Client: The target is an NfeD-like C-terminal domain-containing protein, and the stretch used here may be just one domain of it. Target sequence: MVDLESSVKQKGKYVTQIIHFVGGEKRTFNGVLTESIKQGQFTKFECKNGAMIMINDKNVLCIEIFKENK
The starting binder is an antibody Fv, heavy chain then light chain: VH: EVQLVESGGGVVQPGGSLRLSCAASGFTVSDYNMHWVRQAPGKGLEWVSVIRWSGGSTYYADSVKGRFSISRDDSKNSLYLQMNSLRTEDTALYYCAKQMWPIFNGPGEIETDMEVWGQGTTVTVSS VL: QSVLTQPPSASGTPGQRVTISCSGSSSNSGDSLINWYQQLPGTAPKLLIYSNSRRPSGVPDRFSGSKSGTSASLAISGLQSEDEADYYCAAYDSNGALVFGGGTKLTVL

Folding the sequences together gives this model.
């Protein structure tokens, strides 16, 4: 149970993702639809506000995932 | 280069059927939400349908539910719109469109993927 | 209910600033992100603004977008004759459906 896609399904329909980049900076994405998360050359996901997001995994150190109460 | 080319439009009587095609190049159709959007002569834009990249779920405008069916064929990298029980109000220029994905290369950078539309194919429903 | 309301027309003179409003009662999402499209006569729509205020590559910075609550605005500063077009606001819902406003015809006097 180590892949992102399986891990996030346990947390419900929506999660918050905090993406930590090489260099130490981070970005927070709220309302991430867990069923939309796919990993590959890019990490792809959709947010409940209609945003579609693609992250270039080459620059990602780690991703923190938090359950949302909504 | 990214391109979308629609085809299959034509003149048909009410109650008839047409199948529209959208050939994609420069990207993989199944990686994106793909849309049909139409524009009646002299009117505004009206969204018709989407097929979602993840899981292939389909959604339709109320005006076309039960009559239109969106699909894709990954082996041909193409999008389709099957239109049945056509009505005169379906007369329009039909576009296919690739929804963009903003690409984040780092925390302070956003690289924009391009939203791409085709040139459209004309459907005329008249007696 | 996903209705985006735009004025049917707007006008300005070259060099002026024009704003086009977009009022939404997007009951499916109170925080829907607004896109703006430009449609020049006889052409397909072109994405002008996404995510309320972001510009795609190649869009001049005299086009700007903003949103406050359910009200969004497209501003065009330094108005030019080639800006004469139809402008649509739009929003994606959580199913991926795209709702368009009725469109605003901009005339450059």
């Amino acid at each position: 149970m180590v892949d992102l896609e399986s891990s996030v399904k346990q947390k419900g329909k929506y999660v918050t993702q905090i993406i930590h980049f090489v260099g130490g900076e981070k970005r927070t994405f709220n309302g991430v639809l867990t069923e939309s998360i796919k990993q590959g050359q890019f990490t792809k996901f959709e947010c409940k506000n209609g945003a579609m997001i693609m992250i270039n995994d080459k620059n990602v150190l780690c991703i923190e995932i938090f359950k949302e109460n909504k | 280069e990214v391109q979308l080319v629609e085809s299959g439009g034509g003149v048909v009587q009410p109650g008839g059927s047409l199948r529209l095609s959208c050939a994609a190049s420069g990207f993989t159709v199944s990686d994106y939400n793909m849309h049909w959007v139409r524009q009646a002569p002299g009117k505004g834009l009206e969204w018709v349908s989407v097929i979602r990249w993840s899981g292939g779920s389909t959604y339709y405008a109320d005006s076309v539910k039960g009559r239109f069916s969106i699909s894709r064929d990954d082996s041909k990298n193409s999008l389709y719109l099957q239109m049945n029980s056509l009505r005169t109000e379906d007369t329009a220029l039909y576009y296919c469109a690739k929804q963009m994905w903003p690409i984040f290369n780092g925390p302070g950078e956003i690289e924009t993927d391009m939203e791409v539309w085709g040139q459209g194919t004309t459907v005329t429903v008249s007696s | 209910q996903s209705v985006l309301t735009q004025p049917p027309s707007a006008s300005g003179t070259p060099g002026q600033r024009v704003t086009i409003s977009c009022s939404g009662s997007s009951s499916n999402s109170g925080d829907s992100l607004i896109n703006w499209y430009q449609q020049l006569p006889g052409t397909a729509p072109k994405l002008l603004i996404y995510s309320n205020s972001r510009r795609p590559s190649g869009v001049p910075d005299r086009f700007s977008g903003s949103k406050s609550g359910t009200s969004a605005s497209l501003a065009i500063s330094g108005l030019q004759s080639e800006d004469e077009a139809d402008y649509y606001c739009a929003a994606y819902d959580s199913n991926g459906a795209l709702v368009f406003g009725g469109g605003t015809k901009l005339t450059v006097l």
What does the binding site look like?

Consultant: It is mostly exposed strand, numbered sequentially along each chain. Target residues F29, M52, I53, M54 and I55 give it a greasy centre, while E25, E35, E46, K38, K44 and K48 put charge around it. Heavy-chain CDR-H3 covers the centre, CDR-H2 reaches E46 and K44, and the light chain touches N49, G50 and A51. The structures, and the direction of every binding change discussed here, are computed predictions that no measurement has confirmed.

Client: Take heavy-chain S54N with light-chain L33A and Y92F. S54, in CDR-H2, grazes target E35 and K38. L33, in CDR-L1, pairs backbone to backbone with N49 and rests on N49 and A51. Y92, in CDR-L3, lies against G50. Is this variant worth pursuing for binding?

Consultant: Not for binding; it's predicted to be about unchanged, so the starting design stays the baseline. N54 adds only a light touch on S36, A33 keeps a faint contact with N49, and F92 grazes N49 and G50. The smaller A33 gives up contact without a visible penalty, perhaps because the heavy chain carries most of the interface.

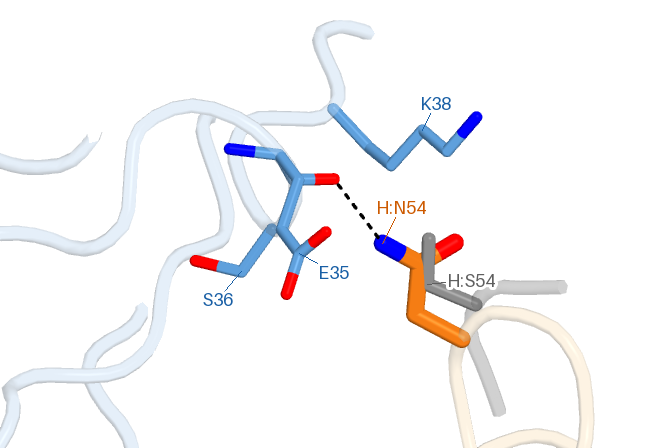
Heavy-chain S54N near target E35, S36 and K38, with the old side chain gray, the new one orange and the target blue. Each close-up shows one of several predicted models, with close polar atoms joined by dashes; the text follows the consensus of the predictions, so the two can differ.

Client: Next is heavy-chain Q99R alone. Q99 sits in CDR-H3, against target M52. Would it tighten or loosen the grip on the target?

Consultant: Tighten it, by prediction, and Q99R joins the baseline. R99 still lies along M52 and its side chain now hydrogen-bonds to the backbone of G50. Heavy-chain R52 also gains a salt bridge with E35. A longer, charged side chain probably finds more polar partners here than glutamine does.

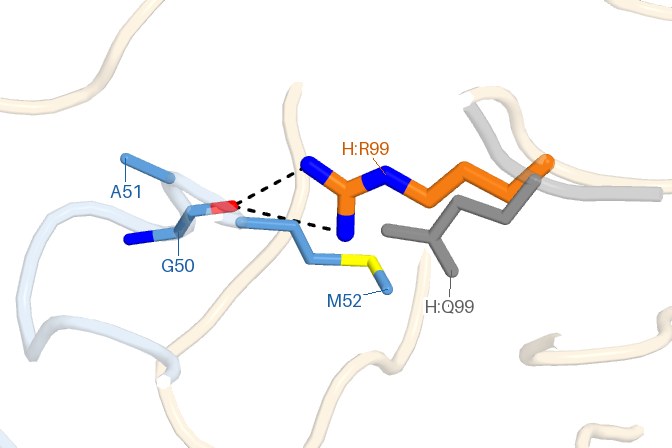
Heavy-chain Q99R beside target G50, A51 and M52.

Client: Evaluate the effect on affinity of three mutations together: heavy-chain N33M, light-chain Y92S and light-chain S94Y. N33, in CDR-H1, touches target M52; Y92 touches G50; S94, in CDR-L3, touches K48.

Consultant: Predicted affinity decreases sharply, and the baseline stays. The model can't place this variant reliably on the target, so there are no new contacts to compare. The three changes can't be separated, and the cause stays open.

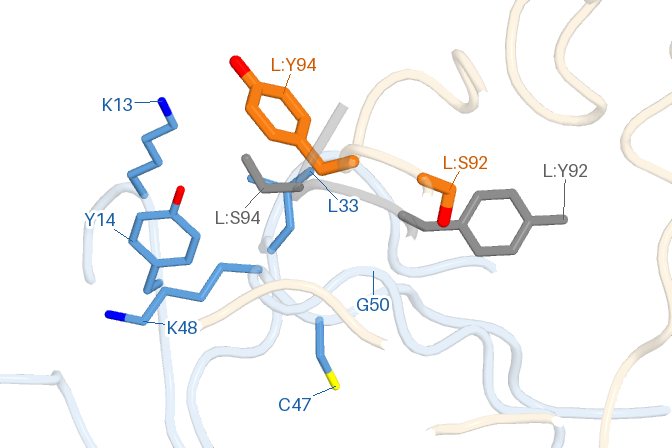
Light-chain S94Y and Y92S near target Y14, K48 and G50.

Client: What about heavy-chain N33Y by itself, starting from the same N33 contact with target M52? Better binder, worse binder, or equivalent?

Consultant: Worse binder, according to the prediction; the baseline holds. Y33 does gain a hydrogen bond to E46 and lies against both E46 and M52. Yet heavy-chain R52 loses its salt bridge with E35, and light-chain S94 loses K48. The bulkier ring may disturb its neighbours more than its own contacts repay.

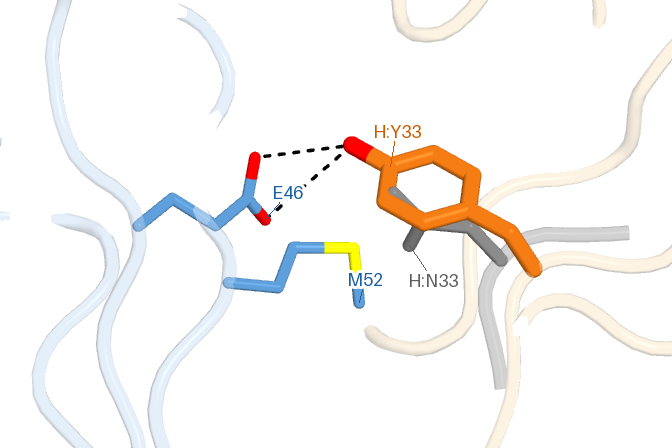
Heavy-chain N33Y beside target E46 and M52.

Client: Now three CDR-H3 mutations: P102E, G108Y and E115D, all heavy-chain. P102 rests on target M52 and pairs through its backbone with M54. G108 and E115 have no steady target contact. Might this variant be expected to bind more poorly?

Consultant: No; it should bind far better, as modelled, and all three mutations enter the baseline. E102 pairs through its backbone with both M52 and M54 and lies against I53. Y108 hydrogen-bonds to E25 and rests on it, while D115 still touches nothing. Heavy-chain N33 also gains a hydrogen bond to E46. Tyrosine's polar ring plausibly suits E25, but the gain belongs to the set, not to any one member.

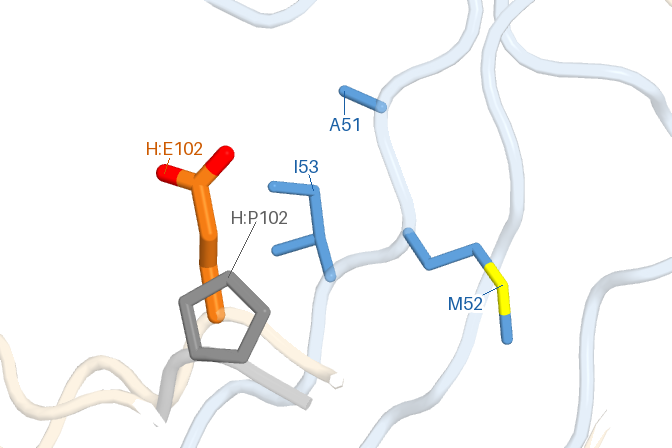
Heavy-chain P102E beside target A51, M52 and I53.

Client: Consider heavy-chain F104I and I110V with light-chain S94D. F104, in CDR-H3, covers target R27, F29, I53 and I55, and its backbone pairs with M54 and N56. I110 grazes R27, and S94 sits on K48. Is that an upgrade over the baseline?

Consultant: No, it's a sideways move by prediction, and the baseline is kept. I104 keeps the backbone pairing and its contact with F29 and I55, but no longer covers R27 or I53. V110 still grazes R27, and D94 only brushes K48 and N49. Heavy-chain P107 loses its backbone hydrogen bond to R27. Isoleucine is still greasy, which may preserve enough of the contact, though the companion mutations could be masking a cost.

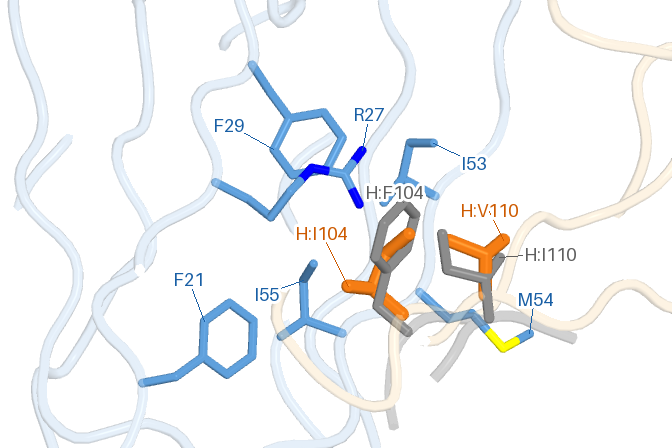
Heavy-chain F104I and I110V near target R27, F29, I53 and I55.

Client: Heavy-chain D113G is a single change late in CDR-H3, at a residue with no steady target contact. Is it worth pursuing for binding?

Consultant: No, it's predicted to bind much worse, so the baseline is unchanged. The model gives no dependable placement for the variant. As D113 touches nothing on the target, the contacts don't explain the loss; glycine's extra flexibility may unsettle the loop.

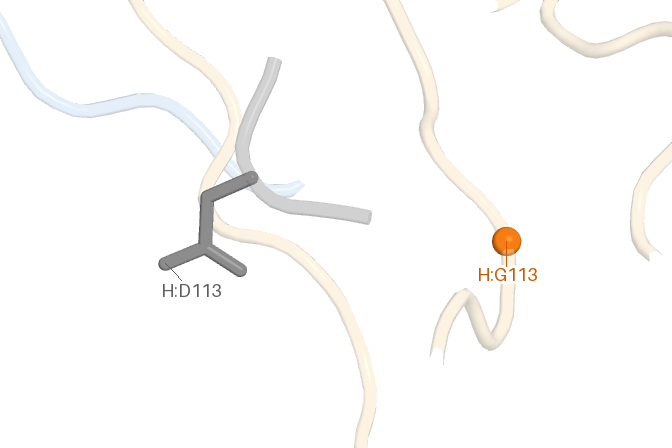
Heavy-chain D113G laid onto the earlier design's pose, with no target residue close enough to be drawn.

Client: Would heavy-chain R99I, E102D and N105E together tighten or loosen the grip? R99 hydrogen-bonds to the backbone of target G50 and lies on M52. E102 pairs with M52 and M54 and touches I53. N105, also in CDR-H3, hydrogen-bonds to N56.

Consultant: Loosen it greatly, the prediction says; the baseline remains. I99 keeps M52 but drops the G50 bond. D102 keeps all of E102's contacts, and E105 even adds a hydrogen bond to N59. The contacts don't account for so large a loss, and no single mutation can be blamed.

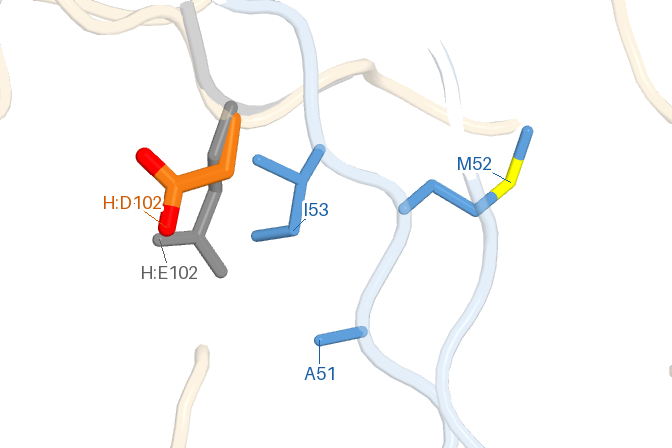
Heavy-chain E102D beside target A51, M52 and I53.

Client: Evaluate heavy-chain R52K and R99K with light-chain S32G for their effect on affinity. R52, in CDR-H2, forms salt bridges with target E35 and E46. R99 contacts G50 and M52, and S32, in CDR-L1, grazes N49.

Consultant: No discernible effect on predicted affinity, and the baseline stands. K52 keeps the salt bridge with E46 but loses the one with E35. K99 keeps M52 without the G50 bond, and G32 still grazes N49. Both lysines preserve the positive charge, which may be what matters near these acids.

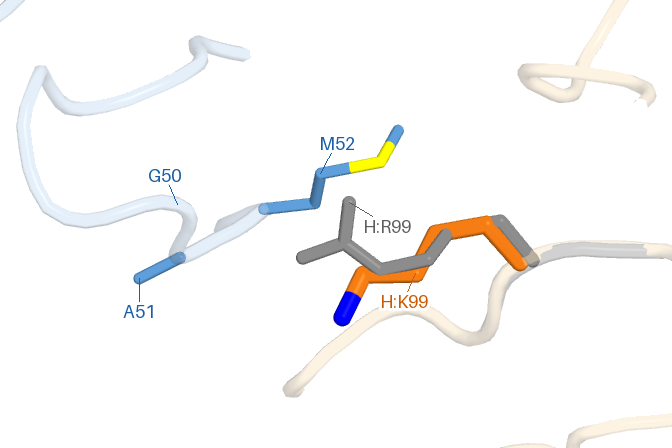
Heavy-chain R99K beside target G50, A51 and M52.

Client: Heavy-chain F104L is tested alone, with F104 covering target R27, F29, I53 and I55 as before. Better binder, worse binder, or equivalent?

Consultant: Worse binder by a wide margin, as computed; the baseline stays. L104 keeps F29, I55 and the backbone pairing, but loses R27 and I53, and P107 again loses its bond to R27. Losing the aromatic ring is a likely factor. Still, the F104I set shows nearly the same contacts without the drop, so contacts alone don't settle it.

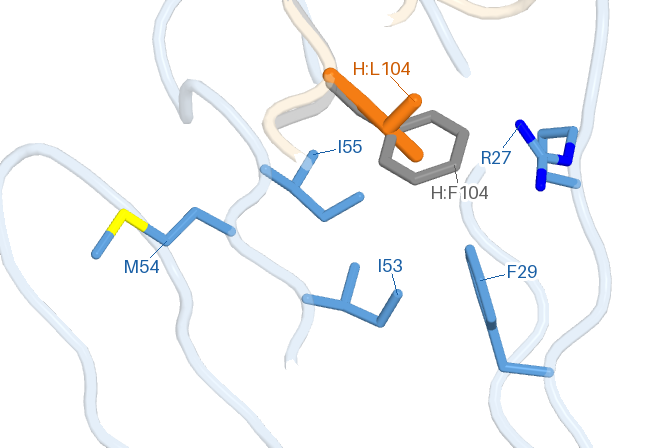
Heavy-chain F104L among target R27, F29, I53 and I55.

Client: Three heavy-chain CDR-H3 mutations come next: R99V, F104E and P107Y. R99 and F104 have the contacts already described, and P107 rests on target F21 and E25 with a backbone hydrogen bond to R27. Might poorer binding be expected?

Consultant: Yes, far poorer binding is expected, and the baseline is retained. The variant has no trustworthy placement, so its contacts can't be read. Putting a charged glutamate where phenylalanine meets greasy F29 and I55 is a plausible contributor, but the set doesn't isolate it.

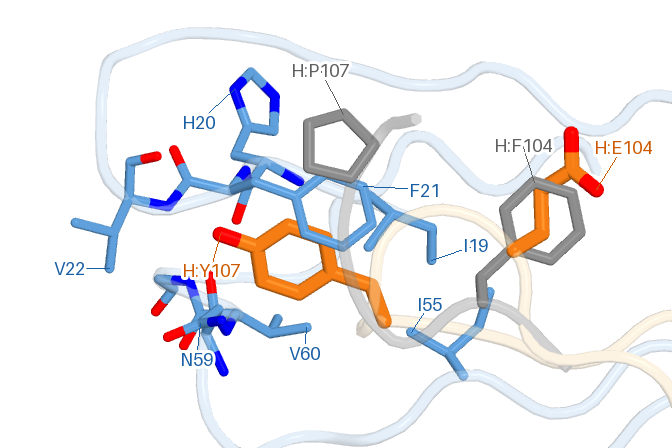
Heavy-chain F104E and P107Y laid onto the earlier design's pose, near target F21, I55 and N59.

Client: Is heavy-chain E102W with light-chain D31Q and L33S an upgrade? E102 pairs with target M52 and M54 and touches I53. D31, in CDR-L1, grazes N49, and L33 holds N49 and A51.

Consultant: No, it's a predicted downgrade, and the baseline carries on. W102 keeps E102's contacts and Q31 still grazes N49, but S33 loses steady contact altogether. Heavy-chain N105 also loses its hydrogen bond to N56. Small, polar serine is a poor stand-in for leucine against A51, though the blame can't be assigned within the set.

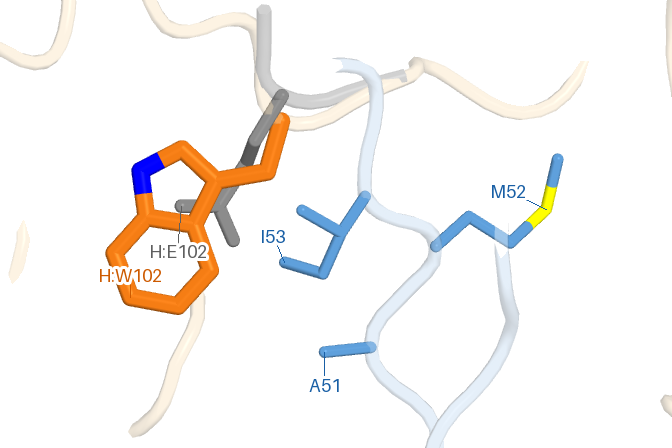
Heavy-chain E102W beside target A51, M52 and I53.

Client: Light-chain S94P is a lone change at the residue resting on target K48. Is it worth pursuing for binding?

Consultant: Not for binding; it's predicted to be about the same, and the baseline doesn't move. P94 still rests on K48. This contact seems not to depend on serine's hydroxyl.

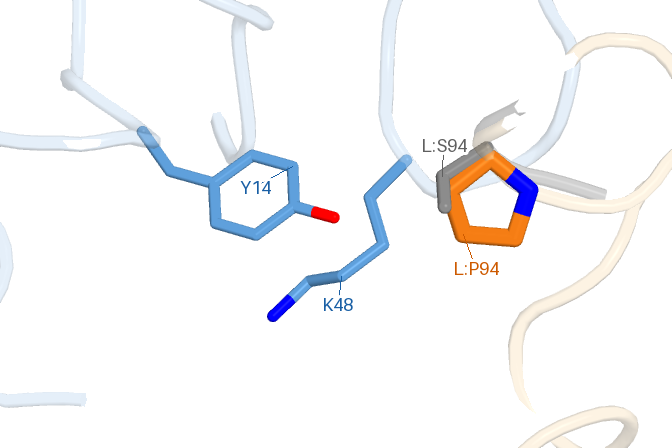
Light-chain S94P near target Y14 and K48.

Client: Would heavy-chain R99Y and M114E with light-chain Y92T tighten or loosen the grip? R99 bonds to the backbone of target G50 and lies on M52, M114 has no steady contact, and Y92 now only grazes N49 and G50.

Consultant: Tighten it, on the model's evidence, and all three become part of the baseline. Y99 lies on M52 without the G50 bond, T92 settles against G50, and E114 touches nothing. Heavy-chain W53 gains M52, while N33 loses its hydrogen bond to E46. An aromatic ring suits methionine well, a likely but unisolated part of the gain.

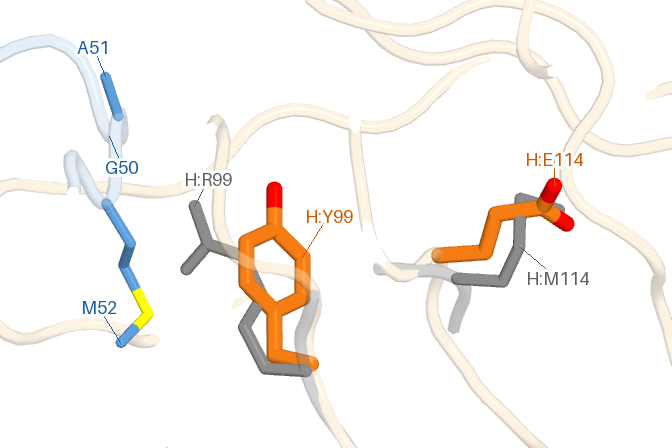
Heavy-chain R99Y and M114E near target G50, A51 and M52.

Client: Evaluate the effect of heavy-chain G106I on affinity. G106, in CDR-H3, only grazes target F21.

Consultant: Predicted affinity decreases, so the baseline is left as it was. I106 grazes F21 and N59, but neighbouring Y108 loses its hydrogen bond to E25. The added bulk may push the loop out of its preferred shape.

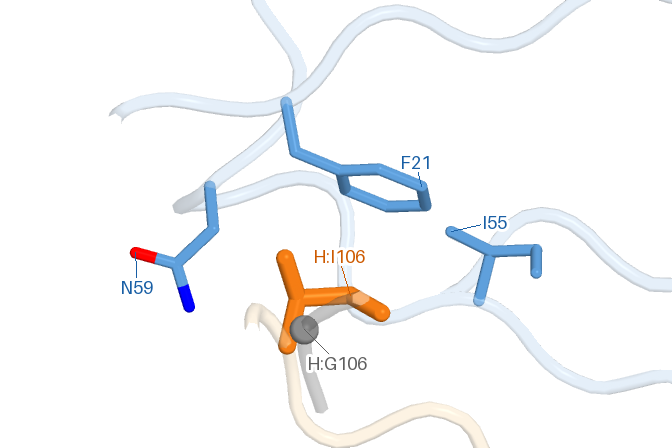
Heavy-chain G106I near target F21, I55 and N59.

Client: Now heavy-chain W53Y, in CDR-H2. W53 covers target K38, K44 and M52 and hydrogen-bonds to E46. Better, worse, or equivalent?

Consultant: Equivalent, in the prediction, and the baseline stays. Y53 lies against S36, K38, K44, E46 and M52 and hydrogen-bonds to the backbone of S36. Elsewhere on the heavy chain, D31 gains a salt bridge with K44, N33 a hydrogen bond to E46, and S54 contact with S36. Both residues are aromatic, which may explain the tie; the extra contacts bring no predicted gain.

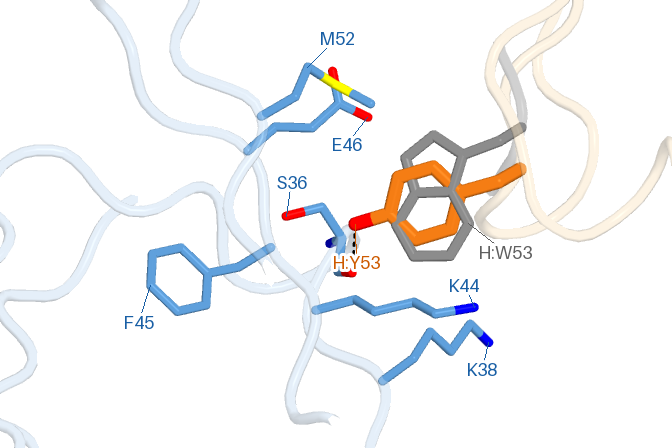
Heavy-chain W53Y among target S36, K38, K44, E46 and M52.

Client: Last, heavy-chain Y108R with light-chain D93N and S94F. Y108 bonds to target E25, D93 grazes K48 and G50, and S94 rests on K48. Might this bind more poorly?

Consultant: No; predicted binding is similar, and the baseline stays. R108 replaces the hydrogen bond with a salt bridge to E25, N93 grazes the same residues, and F94 still rests on K48. Heavy-chain W53 also gains S36. Arginine's positive charge suits E25, as tyrosine's polar ring seems to.

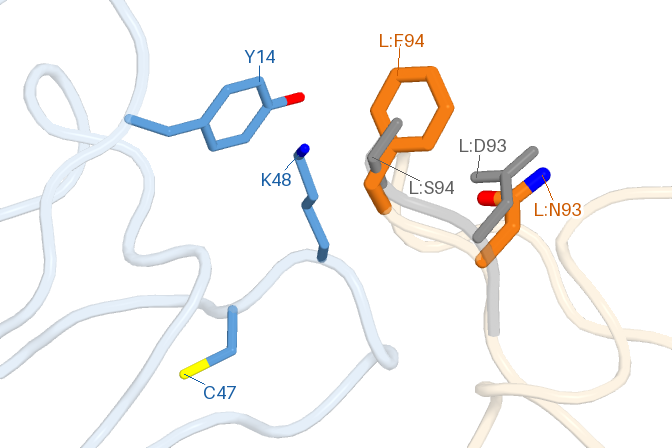
Light-chain S94F and D93N near target Y14, C47 and K48.

Client: Which design is the overall best, then?

Consultant: The baseline set by R99Y, M114E and Y92T, predicted to bind far better than the start. Against the starting sequence it carries heavy-chain Q99Y, P102E, G108Y, M114E and E115D, and light-chain Y92T. Final sequence: VH: EVQLVESGGGVVQPGGSLRLSCAASGFTVSDYNMHWVRQAPGKGLEWVSVIRWSGGSTYYADSVKGRFSISRDDSKNSLYLQMNSLRTEDTALYYCAKYMWEIFNGPYEIETDEDVWGQGTTVTVSS VL: QSVLTQPPSASGTPGQRVTISCSGSSSNSGDSLINWYQQLPGTAPKLLIYSNSRRPSGVPDRFSGSKSGTSASLAISGLQSEDEADYYCAATDSNGALVFGGGTKLTVL

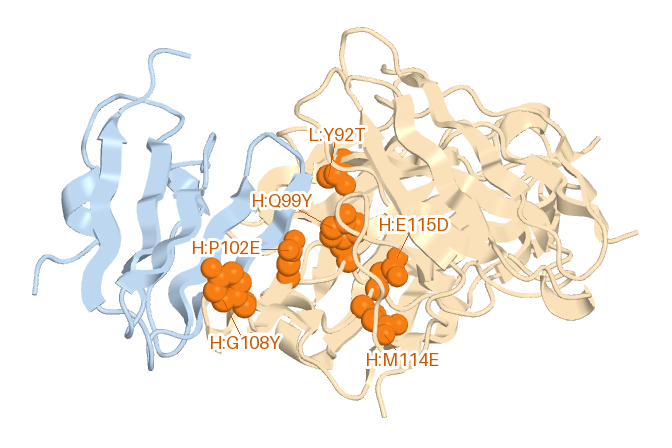
The whole final complex, target pale blue and binder pale orange, with side chains that differ from the start as orange spheres.

Client: What does this target want from a binder?

Consultant: The predictions favor a CDR-H3 that pairs through its backbone with target M52, M54 and N56 and fills the greasy centre. At heavy-chain 104 they favor phenylalanine: leucine alone costs a lot, while isoleucine ties only in company. At 99, over M52, arginine beats glutamine, and tyrosine arrives with a further gain; the sets with isoleucine or valine there fall far behind.

Around the rim, the predictions favor a positive residue at heavy-chain 52 for E46, an aromatic at 53, and tyrosine or arginine at 108 for E25. Glutamate at 102 comes with a large gain, but its own share is unknown. On the light chain, 94 looks forgiving, and the evidence at 33 and 92 is mixed.

As for what to avoid, the predictions disfavor tyrosine at heavy-chain 33, bulk at G106 and glycine at D113, a residue that matters without touching the target. A longer contact list is no guarantee of tighter predicted binding.